# A nanobody interface with Cryobacterium ribonuclease PH

The target is a Cryobacterium protein annotated as ribonuclease PH, possibly a single domain of it. The site spans strands and their adjoining loops, with one helix at its edge, and mixes charged side chains with small hydrophobic ones. The binder is a 126-residue nanobody.

Target sequence: MNKRAVLKKIRDAAKARGLDYREVELTNHTGIVVGETRSTIGRHSEVAEGTARAFYKQFEKELGKGWWR

Starting nanobody: QVQLVESGGGLVQAGGSLRLSCAASGNSFGLMEVGWYRQTPGSQRELVATIEWQGNGYAGNTNYVDSVKGRFTISGDNAKNTVYLQMSSLKPEDTAVYYCNLLVYSRRTRRFEHYWGQGTQVTVSS

Predicted complex (target, then binder):
Amino acid sequence: MNKRAVLKKIRDAAKARGLDYREVELTNHTGIVVGETRSTIGRHSEVAEGTARAFYKQFEKELGKGWWR
Amino acid sequence: QVQLVESGGGLVQAGGSLRLSCAASGNSFGLMEVGWYRQTPGSQRELVATIEWQGNGYAGNTNYVDSVKGRFTISGDNAKNTVYLQMSSLKPEDTAVYYCNLLVYSRRTRRFEHYWGQGTQVTVSS
Repeated sequence: MNKRAVLKKIRDAAKARGLDYREVELTNHTGIVVGETRSTIGRHSEVAEGTARAFYKQFEKELGKGWWR
Repeated sequence: QVQLVESGGGLVQAGGSLRLSCAASGNSFGLMEVGWYRQTPGSQRELVATIEWQGNGYAGNTNYVDSVKGRFTISGDNAKNTVYLQMSSLKPEDTAVYYCNLLVYSRRTRRFEHYWGQGTQVTVSS
């Protein structure tokens, strides 16, 4: 899956809920903040499907259970 | 506002060990990454090690400058909001002032902010 598409999906869902979405480049990864939740994603443009699903799940507190479908 | 307390420096013989601590406190921020840096007089501050925060704690996403690989270990204790630099097999060339740098996200200001410690001296004698 495309990293930009994964991040856009999170950003759009955050915006719909009035939550901040922020990105920062760390030493090894891209750091992502949505509301009070923080996580990281690799810098490669391709993201494995299972990795993308696990990443979406980390934001369930902010975006809702199963928010990505 | 973030408060930062460094500790653990001192004098040690070559081959010895020290553990540096960098304790962060405060509310309304998210810790993104911690770095340890060192500086000798007349030189620029150089990166030593970093650790990235992931999810609910410090993850194993670490980076080290080549000269310390296998001798230094960066780690975190999420319960204490503290990051450690375990230094082993110390050499005289490790003598420097060591600084902790925090990269945080502030919910209050909605910005990424860097905080530096005041530094702690590490002196390794032969």

Numbering runs sequentially along each chain and follows no antibody scheme. Every structure and every verdict on binding here comes from prediction, not measurement. Each design is made from, and compared with, the best one so far, called the working design.

## CDR1 and the central strand

The first design carries p.Met32Glu, replacing a CDR1 methionine that rests on the target's Gly31, Val33 and Arg38. The change is predicted to be strongly deleterious, and no reliable complex emerges. Despite the nearby arginine, a carboxylate is probably costly to bury against this largely nonpolar patch. Met32 stays.

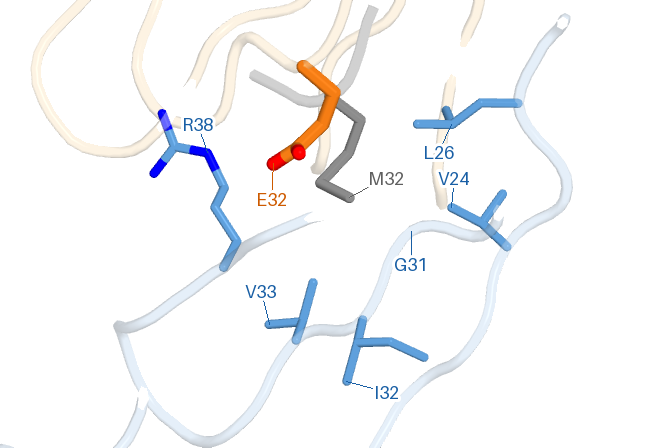
The substitution p.Met32Glu near target Gly31, Val33 and Arg38, with the old side chain gray, the new one orange and target residues blue. These views use one predicted model apiece and draw its polar contacts as dashes; the discussion ignores those that don't recur across predictions.

In p.Gly30Asn, the original CDR1 glycine only grazes target Arg38. Computed binding goes up, and this becomes the working design. Asn30 lies against target Glu36, suggesting that a side chain here reaches surface that glycine leaves uncovered.

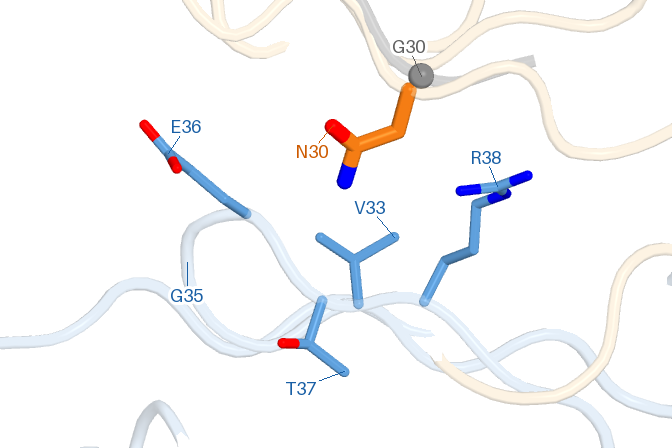
The substitution p.Gly30Asn beside target Val33, Glu36 and Arg38.

## CDR3 and the approaches to target Arg38

The substitution p.Arg111Glu reverses a CDR3 charge at the fringe of target Arg22. It is predicted to be neutral and is not retained. The glutamate remains just as peripheral, which may explain why its charge matters so little.

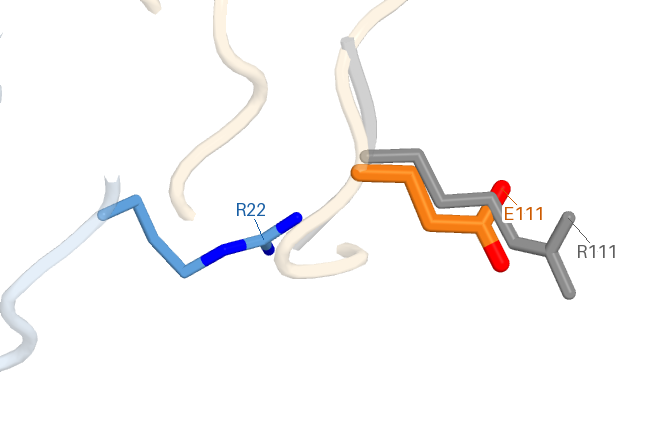
The substitution p.Arg111Glu near target Arg22.

In CDR2, p.Trp53Ser removes an indole that lies against target Arg38. The result is computed to be unfavorable, so Trp53 stays. Serine hydrogen-bonds to the arginine, but the binder loses its bonds from Gly55 to Arg38 and from framework Asn61 to target Thr40. A small polar group seems a poor exchange for a broad nonpolar surface.

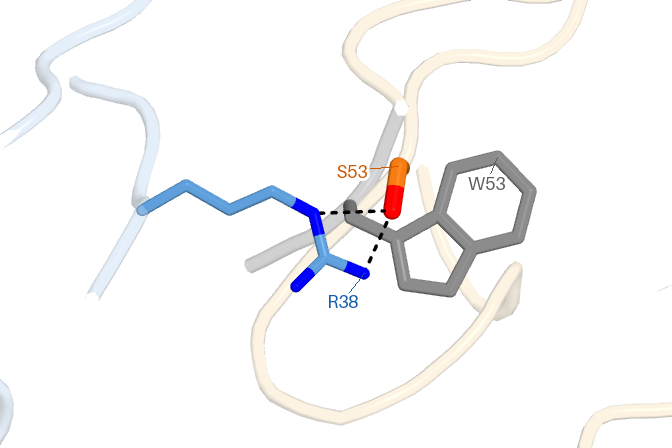
The substitution p.Trp53Ser beside target Arg38.

The next design, p.Leu31Met, alters a CDR1 residue whose backbone hydrogen-bonds to target Arg38. Computed binding goes down, and leucine is kept. The bond survives, so the contacts do not explain the loss.

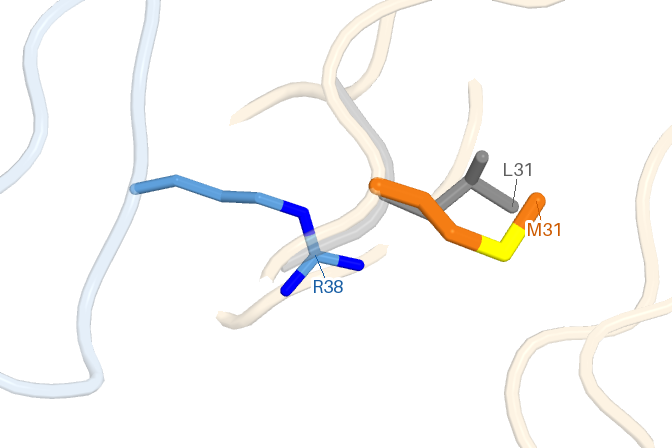
The substitution p.Leu31Met beside target Arg38.

With p.Phe112Tyr, a hydroxyl is added to the CDR3 ring that covers target Arg22, Glu23, Val24 and Val33. This is predicted to be strongly deleterious and is discarded. Tyrosine holds on to Arg22 and Val24 only, while the binder's hydrogen bonds from Glu52 to target Asn28 and from Tyr105 to target Asp20 disappear. The ring's site probably cannot accept a polar tip without displacing its neighbors.

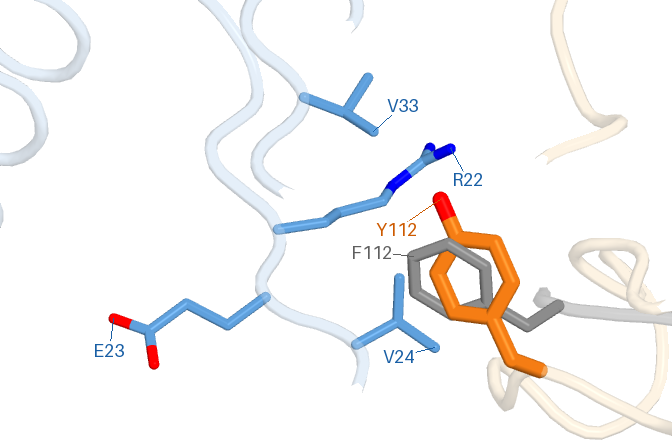
The substitution p.Phe112Tyr among target Arg22, Glu23, Val24 and Val33.

## The target's Leu26–His29 loop and its surroundings

One design combines p.Glu33Asn, p.Glu52Thr, p.Asn56Ser and p.Phe112Glu. Binder Glu33 hydrogen-bonds to target Thr27, and Glu52 to the backbone of Thr27 through His29 and to the histidine itself. Asn56 skims target Thr37 and Lys61, while Phe112 covers the valine patch. The set is computed to be highly unfavorable, yields no dependable pose and is dropped. Shortening the glutamates and charging the ring position could both do harm, but their effects cannot be separated.

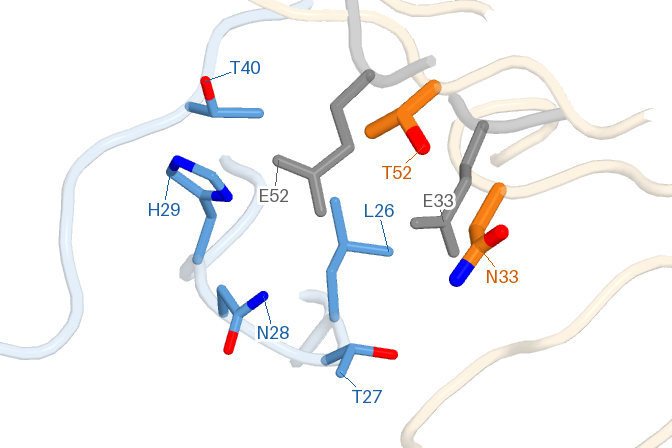
The substitutions p.Glu52Thr and p.Glu33Asn beside target Leu26, Thr27, Asn28 and His29.

## CDR2 along target Thr37–Thr40

In the working design, binder Gln54 makes only glancing contact with target Arg38, Ser39, Thr40 and Gln58. The substitution p.Gln54Leu is predicted to be deleterious and is not kept. Leucine does settle against Thr40, but hydrophobic bulk seems ill suited to this polar edge.

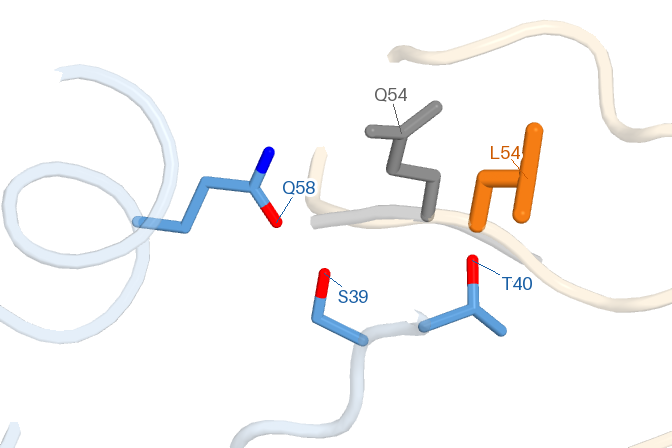
The substitution p.Gln54Leu near target Ser39, Thr40 and Gln58.

Next door, p.Gly55Ile replaces a glycine that forms a backbone-to-backbone hydrogen bond with target Arg38. Computed binding goes down, and the working design stands. Isoleucine leans on Arg38, the backbone bond shifts to binder Gln54, and Asn61 loses its bond to target Thr40. A side chain branched close to the backbone may fit this loop awkwardly.

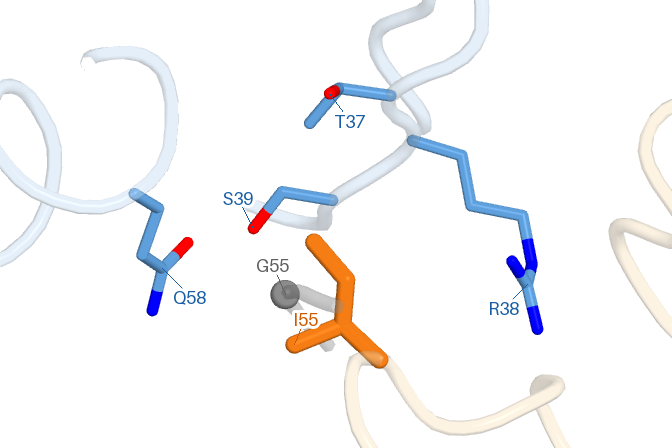
The substitution p.Gly55Ile near target Thr37, Arg38, Ser39 and Gln58.

Another design joins p.Trp53Leu, p.Gln54Gly, p.Gly55Tyr and p.Arg107Leu. Beforehand, Trp53 and Gly55 engage target Arg38, Gln54 hardly meets the target, and CDR3 Arg107 lies against target Glu36. The combination is predicted to be beneficial and becomes the working design. Leu53 and Leu107 keep their predecessors' partners, Gly54 supplies the backbone bond to Arg38, and Tyr55 reaches target Thr37 and Gln58. A flexible glycine may let the neighboring ring cover new surface, though no single substitution can be credited.

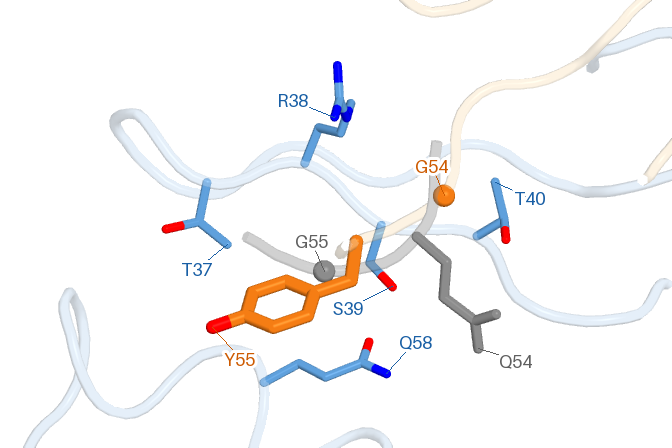
The substitutions p.Gly55Tyr and p.Gln54Gly along target Thr37, Arg38, Ser39, Thr40 and Gln58.

## CDR1 and CDR2 around target Val33 and Arg38

The substitution p.Met32Val shortens the side chain lying across target Gly31, Val33 and Arg38. It is computed to be highly unfavorable, with no credible docking, and is rejected. Since valine is also nonpolar, methionine's reach and flexibility probably matter as well as its hydrophobicity.

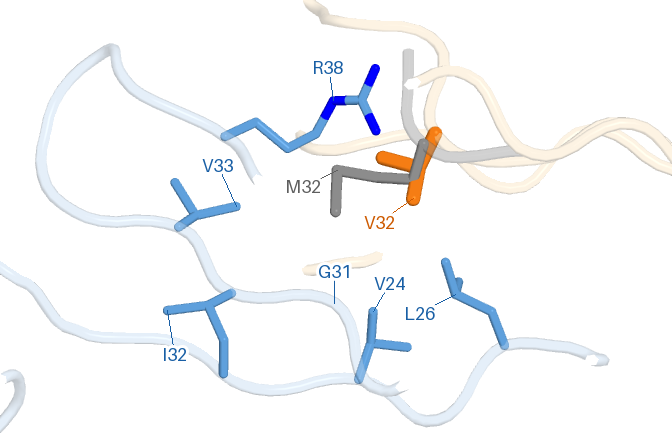
The substitution p.Met32Val near target Gly31, Val33 and Arg38.

Binder Asn30, which now hydrogen-bonds to the backbone of target Glu36 and touches Arg38, is changed by p.Asn30Leu. Computed binding goes up, making this the working design. Leucine gives up the bond and nestles against target Val33 and Glu36. Covering the valine's nonpolar surface appears to be worth more than the polar contact.

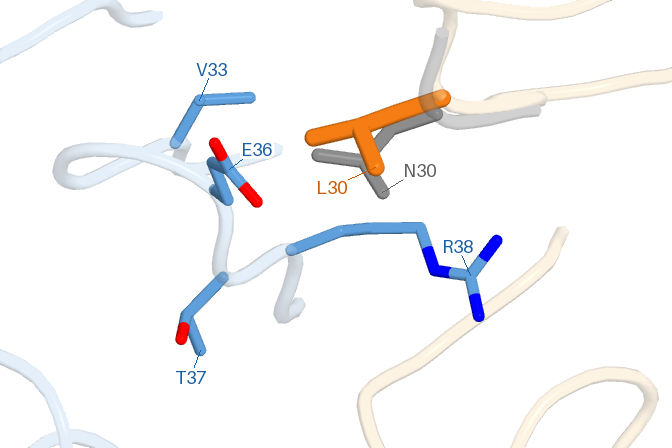
The substitution p.Asn30Leu beside target Val33, Glu36 and Arg38.

With p.Gly54Met, a side chain returns to the position whose backbone bonds to target Arg38. The change is predicted to be deleterious, and glycine remains. The bond is lost, and methionine merely brushes target Arg38 and Thr40. As with leucine here, hydrophobic bulk seems to offer little in return.

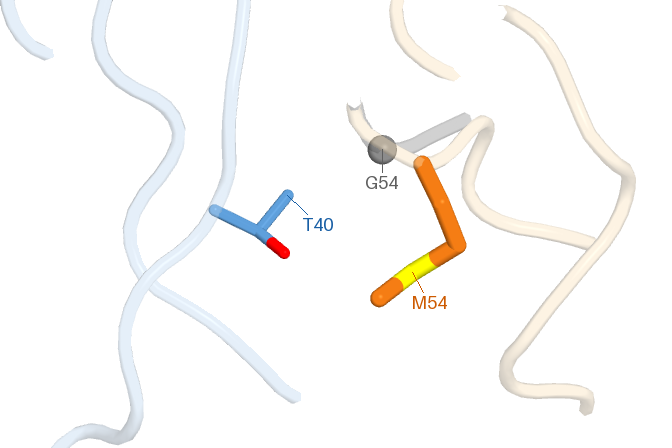
The substitution p.Gly54Met near target Thr40.

A further design groups p.Leu30Ile, p.Leu53Tyr, p.Asn56Gly and p.Leu103Ala. Leu30 covers target Val33 and Glu36, Leu53 meets Arg38, Asn56 has no stable partner, and CDR3 Leu103 skims target Val24 and Leu26. Computed binding falls sharply, and none of them is kept. Ile30 exchanges Val33 for Arg38, Tyr53 stays on Arg38, Gly56 grazes it, and Ala103 has no steady contact. Reduced cover of the target's hydrophobic residues is a plausible cause, but it is not isolated.

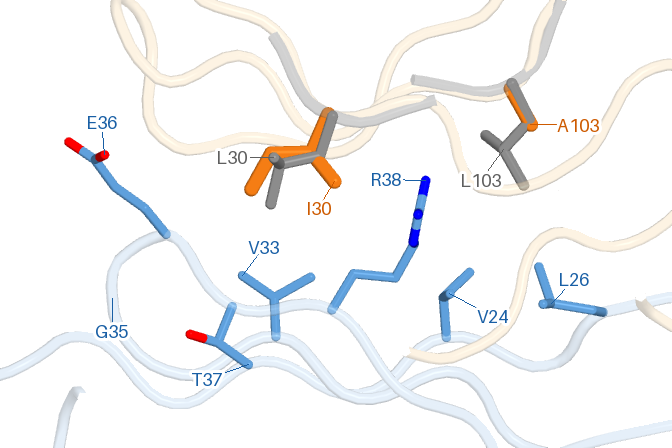
The substitutions p.Leu30Ile and p.Leu103Ala with target Val24, Leu26, Val33, Glu36 and Arg38.

The substitution p.Tyr55Phe removes the hydroxyl from the CDR2 ring resting on target Thr37 and Gln58. It is predicted to be neutral, and tyrosine is retained. Phenylalanine has the same partners, implying that the ring provides the useful contact.

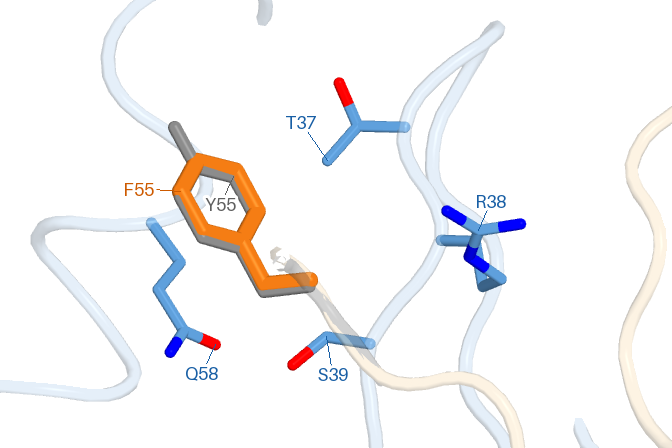
The substitution p.Tyr55Phe beside target Thr37 and Gln58.

## Across the target's strands and adjoining loop

The substitutions p.Leu31Met, p.Glu33Asp, p.Leu103Phe and p.Phe112Asn are made together. Originally, Leu31 bonds through its backbone to target Arg38, Glu33 bonds to Thr27, Leu103 borders Val24 and Leu26, and Phe112 spans Arg22 to Val24 and Val33. The design is predicted to be strongly deleterious, lacks a trustworthy pose and is set aside. Losing the ring at 112 and shortening the acid at 33 may both contribute, and p.Leu31Met was already computed to be unfavorable alone.

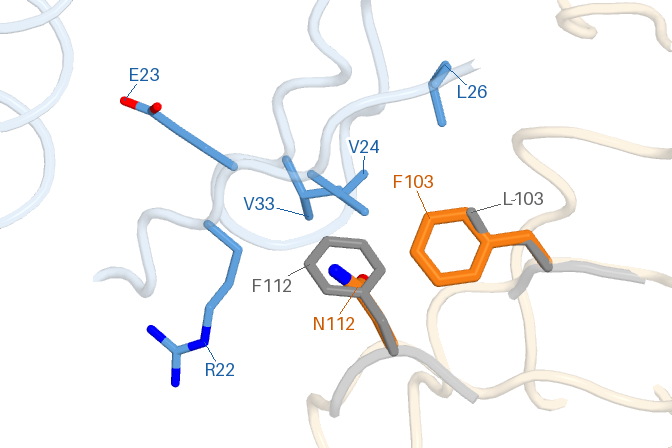
The substitutions p.Phe112Asn and p.Leu103Phe, laid onto the working design's pose, near target Arg22, Glu23, Val24, Leu26 and Val33.

In p.Leu53Gln, an amide replaces the leucine lying against target Arg38. Computed binding goes down, so leucine stays. Glutamine keeps the contact, but, together with the serine result, this suggests that the arginine's aliphatic stem prefers a nonpolar neighbor.

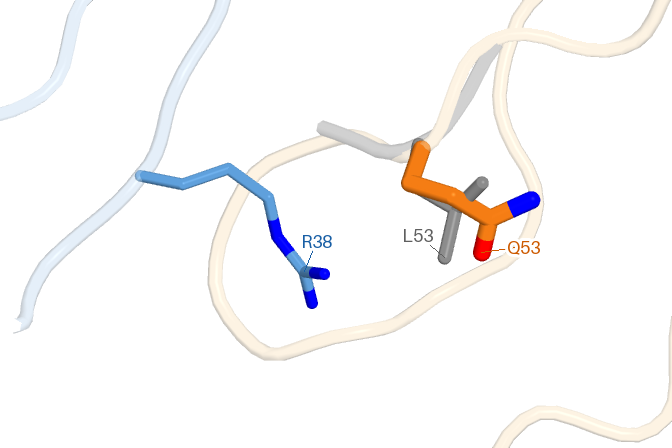
The substitution p.Leu53Gln beside target Arg38.

The substitution p.Met32Tyr puts a ring where methionine meets target Gly31, Val33 and Arg38. It is computed to be unfavorable and is not adopted. Tyrosine reaches target Leu26 and hydrogen-bonds to the backbone of Ile32, but leaves Val33. Binder Leu30 also loses Val33, and Leu31 loses its bond to Arg38, so the rigid ring probably pushes CDR1 out of place.

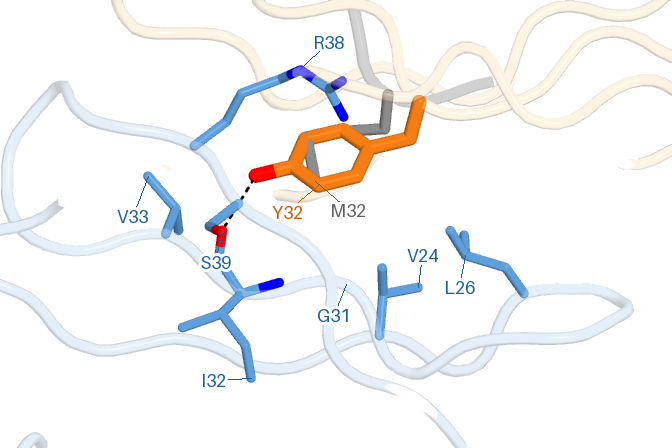
The substitution p.Met32Tyr among target Leu26, Gly31, Ile32, Val33 and Arg38.

In CDR2, p.Thr50Asn changes a residue that hydrogen-bonds to target Thr27. The effect is predicted to be neutral, and threonine is kept. Asparagine preserves the bond and packs against Thr27, while binder Glu33 and Asn63 lose their packing there, so gains and losses may cancel.

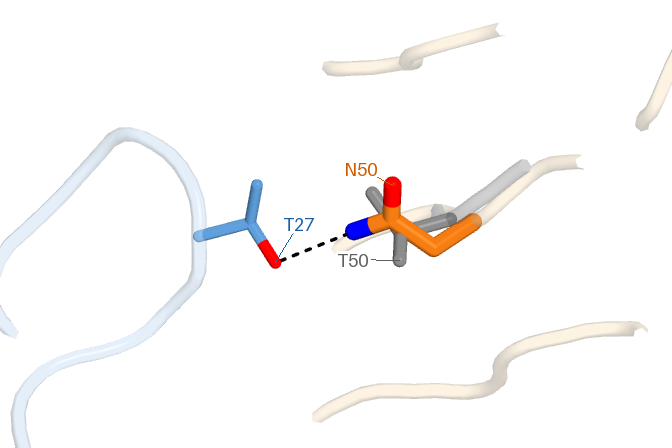
The substitution p.Thr50Asn beside target Thr27.

## The assembled interface

The best design carries p.Gly30Leu, p.Trp53Leu, p.Gln54Gly, p.Gly55Tyr and p.Arg107Leu. Its predicted binding is far better than that of the starting nanobody, and its interface is modelled with confidence.

Its sequence: QVQLVESGGGLVQAGGSLRLSCAASGNSFLLMEVGWYRQTPGSQRELVATIELGYNGYAGNTNYVDSVKGRFTISGDNAKNTVYLQMSSLKPEDTAVYYCNLLVYSLRTRRFEHYWGQGTQVTVSS

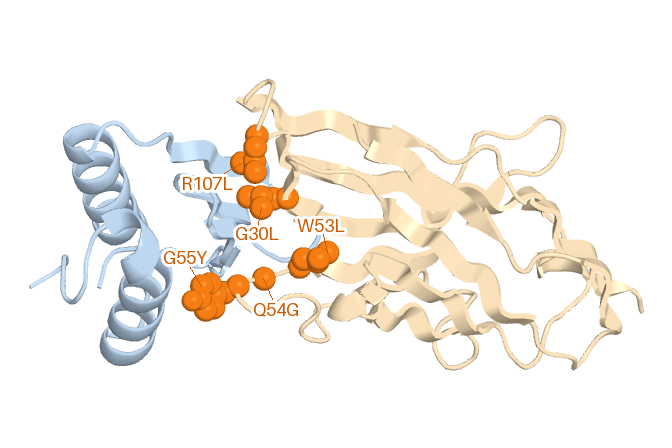
The whole final complex, with the target pale blue, the binder pale orange and side chains that differ from the start shown as orange spheres.

The predictions favor nonpolar cover of the target's Val24, Gly31 and Val33, supplied by a flexible methionine at binder position 32, phenylalanine at 112 and leucine at 30. Around target Arg38, they favor backbone hydrogen bonds from Leu31 and Gly54 and a nonpolar side chain at 53. At 55, either tyrosine or phenylalanine suits target Thr37 and Gln58.

The target's Thr27–His29 loop is held by binder Glu33 and Glu52, which seem worth preserving, although they were only changed alongside other residues. Binder Arg110 keeps a salt bridge to target Asp20 that no design tested. Positions 50 and 111 each tolerate the alternative tried.

The predictions argue against charged, short branched or aromatic side chains at 32, a hydroxyl on the ring at 112, polar residues at 53, hydrophobic bulk at 54, methionine at 31 and isoleucine at 55.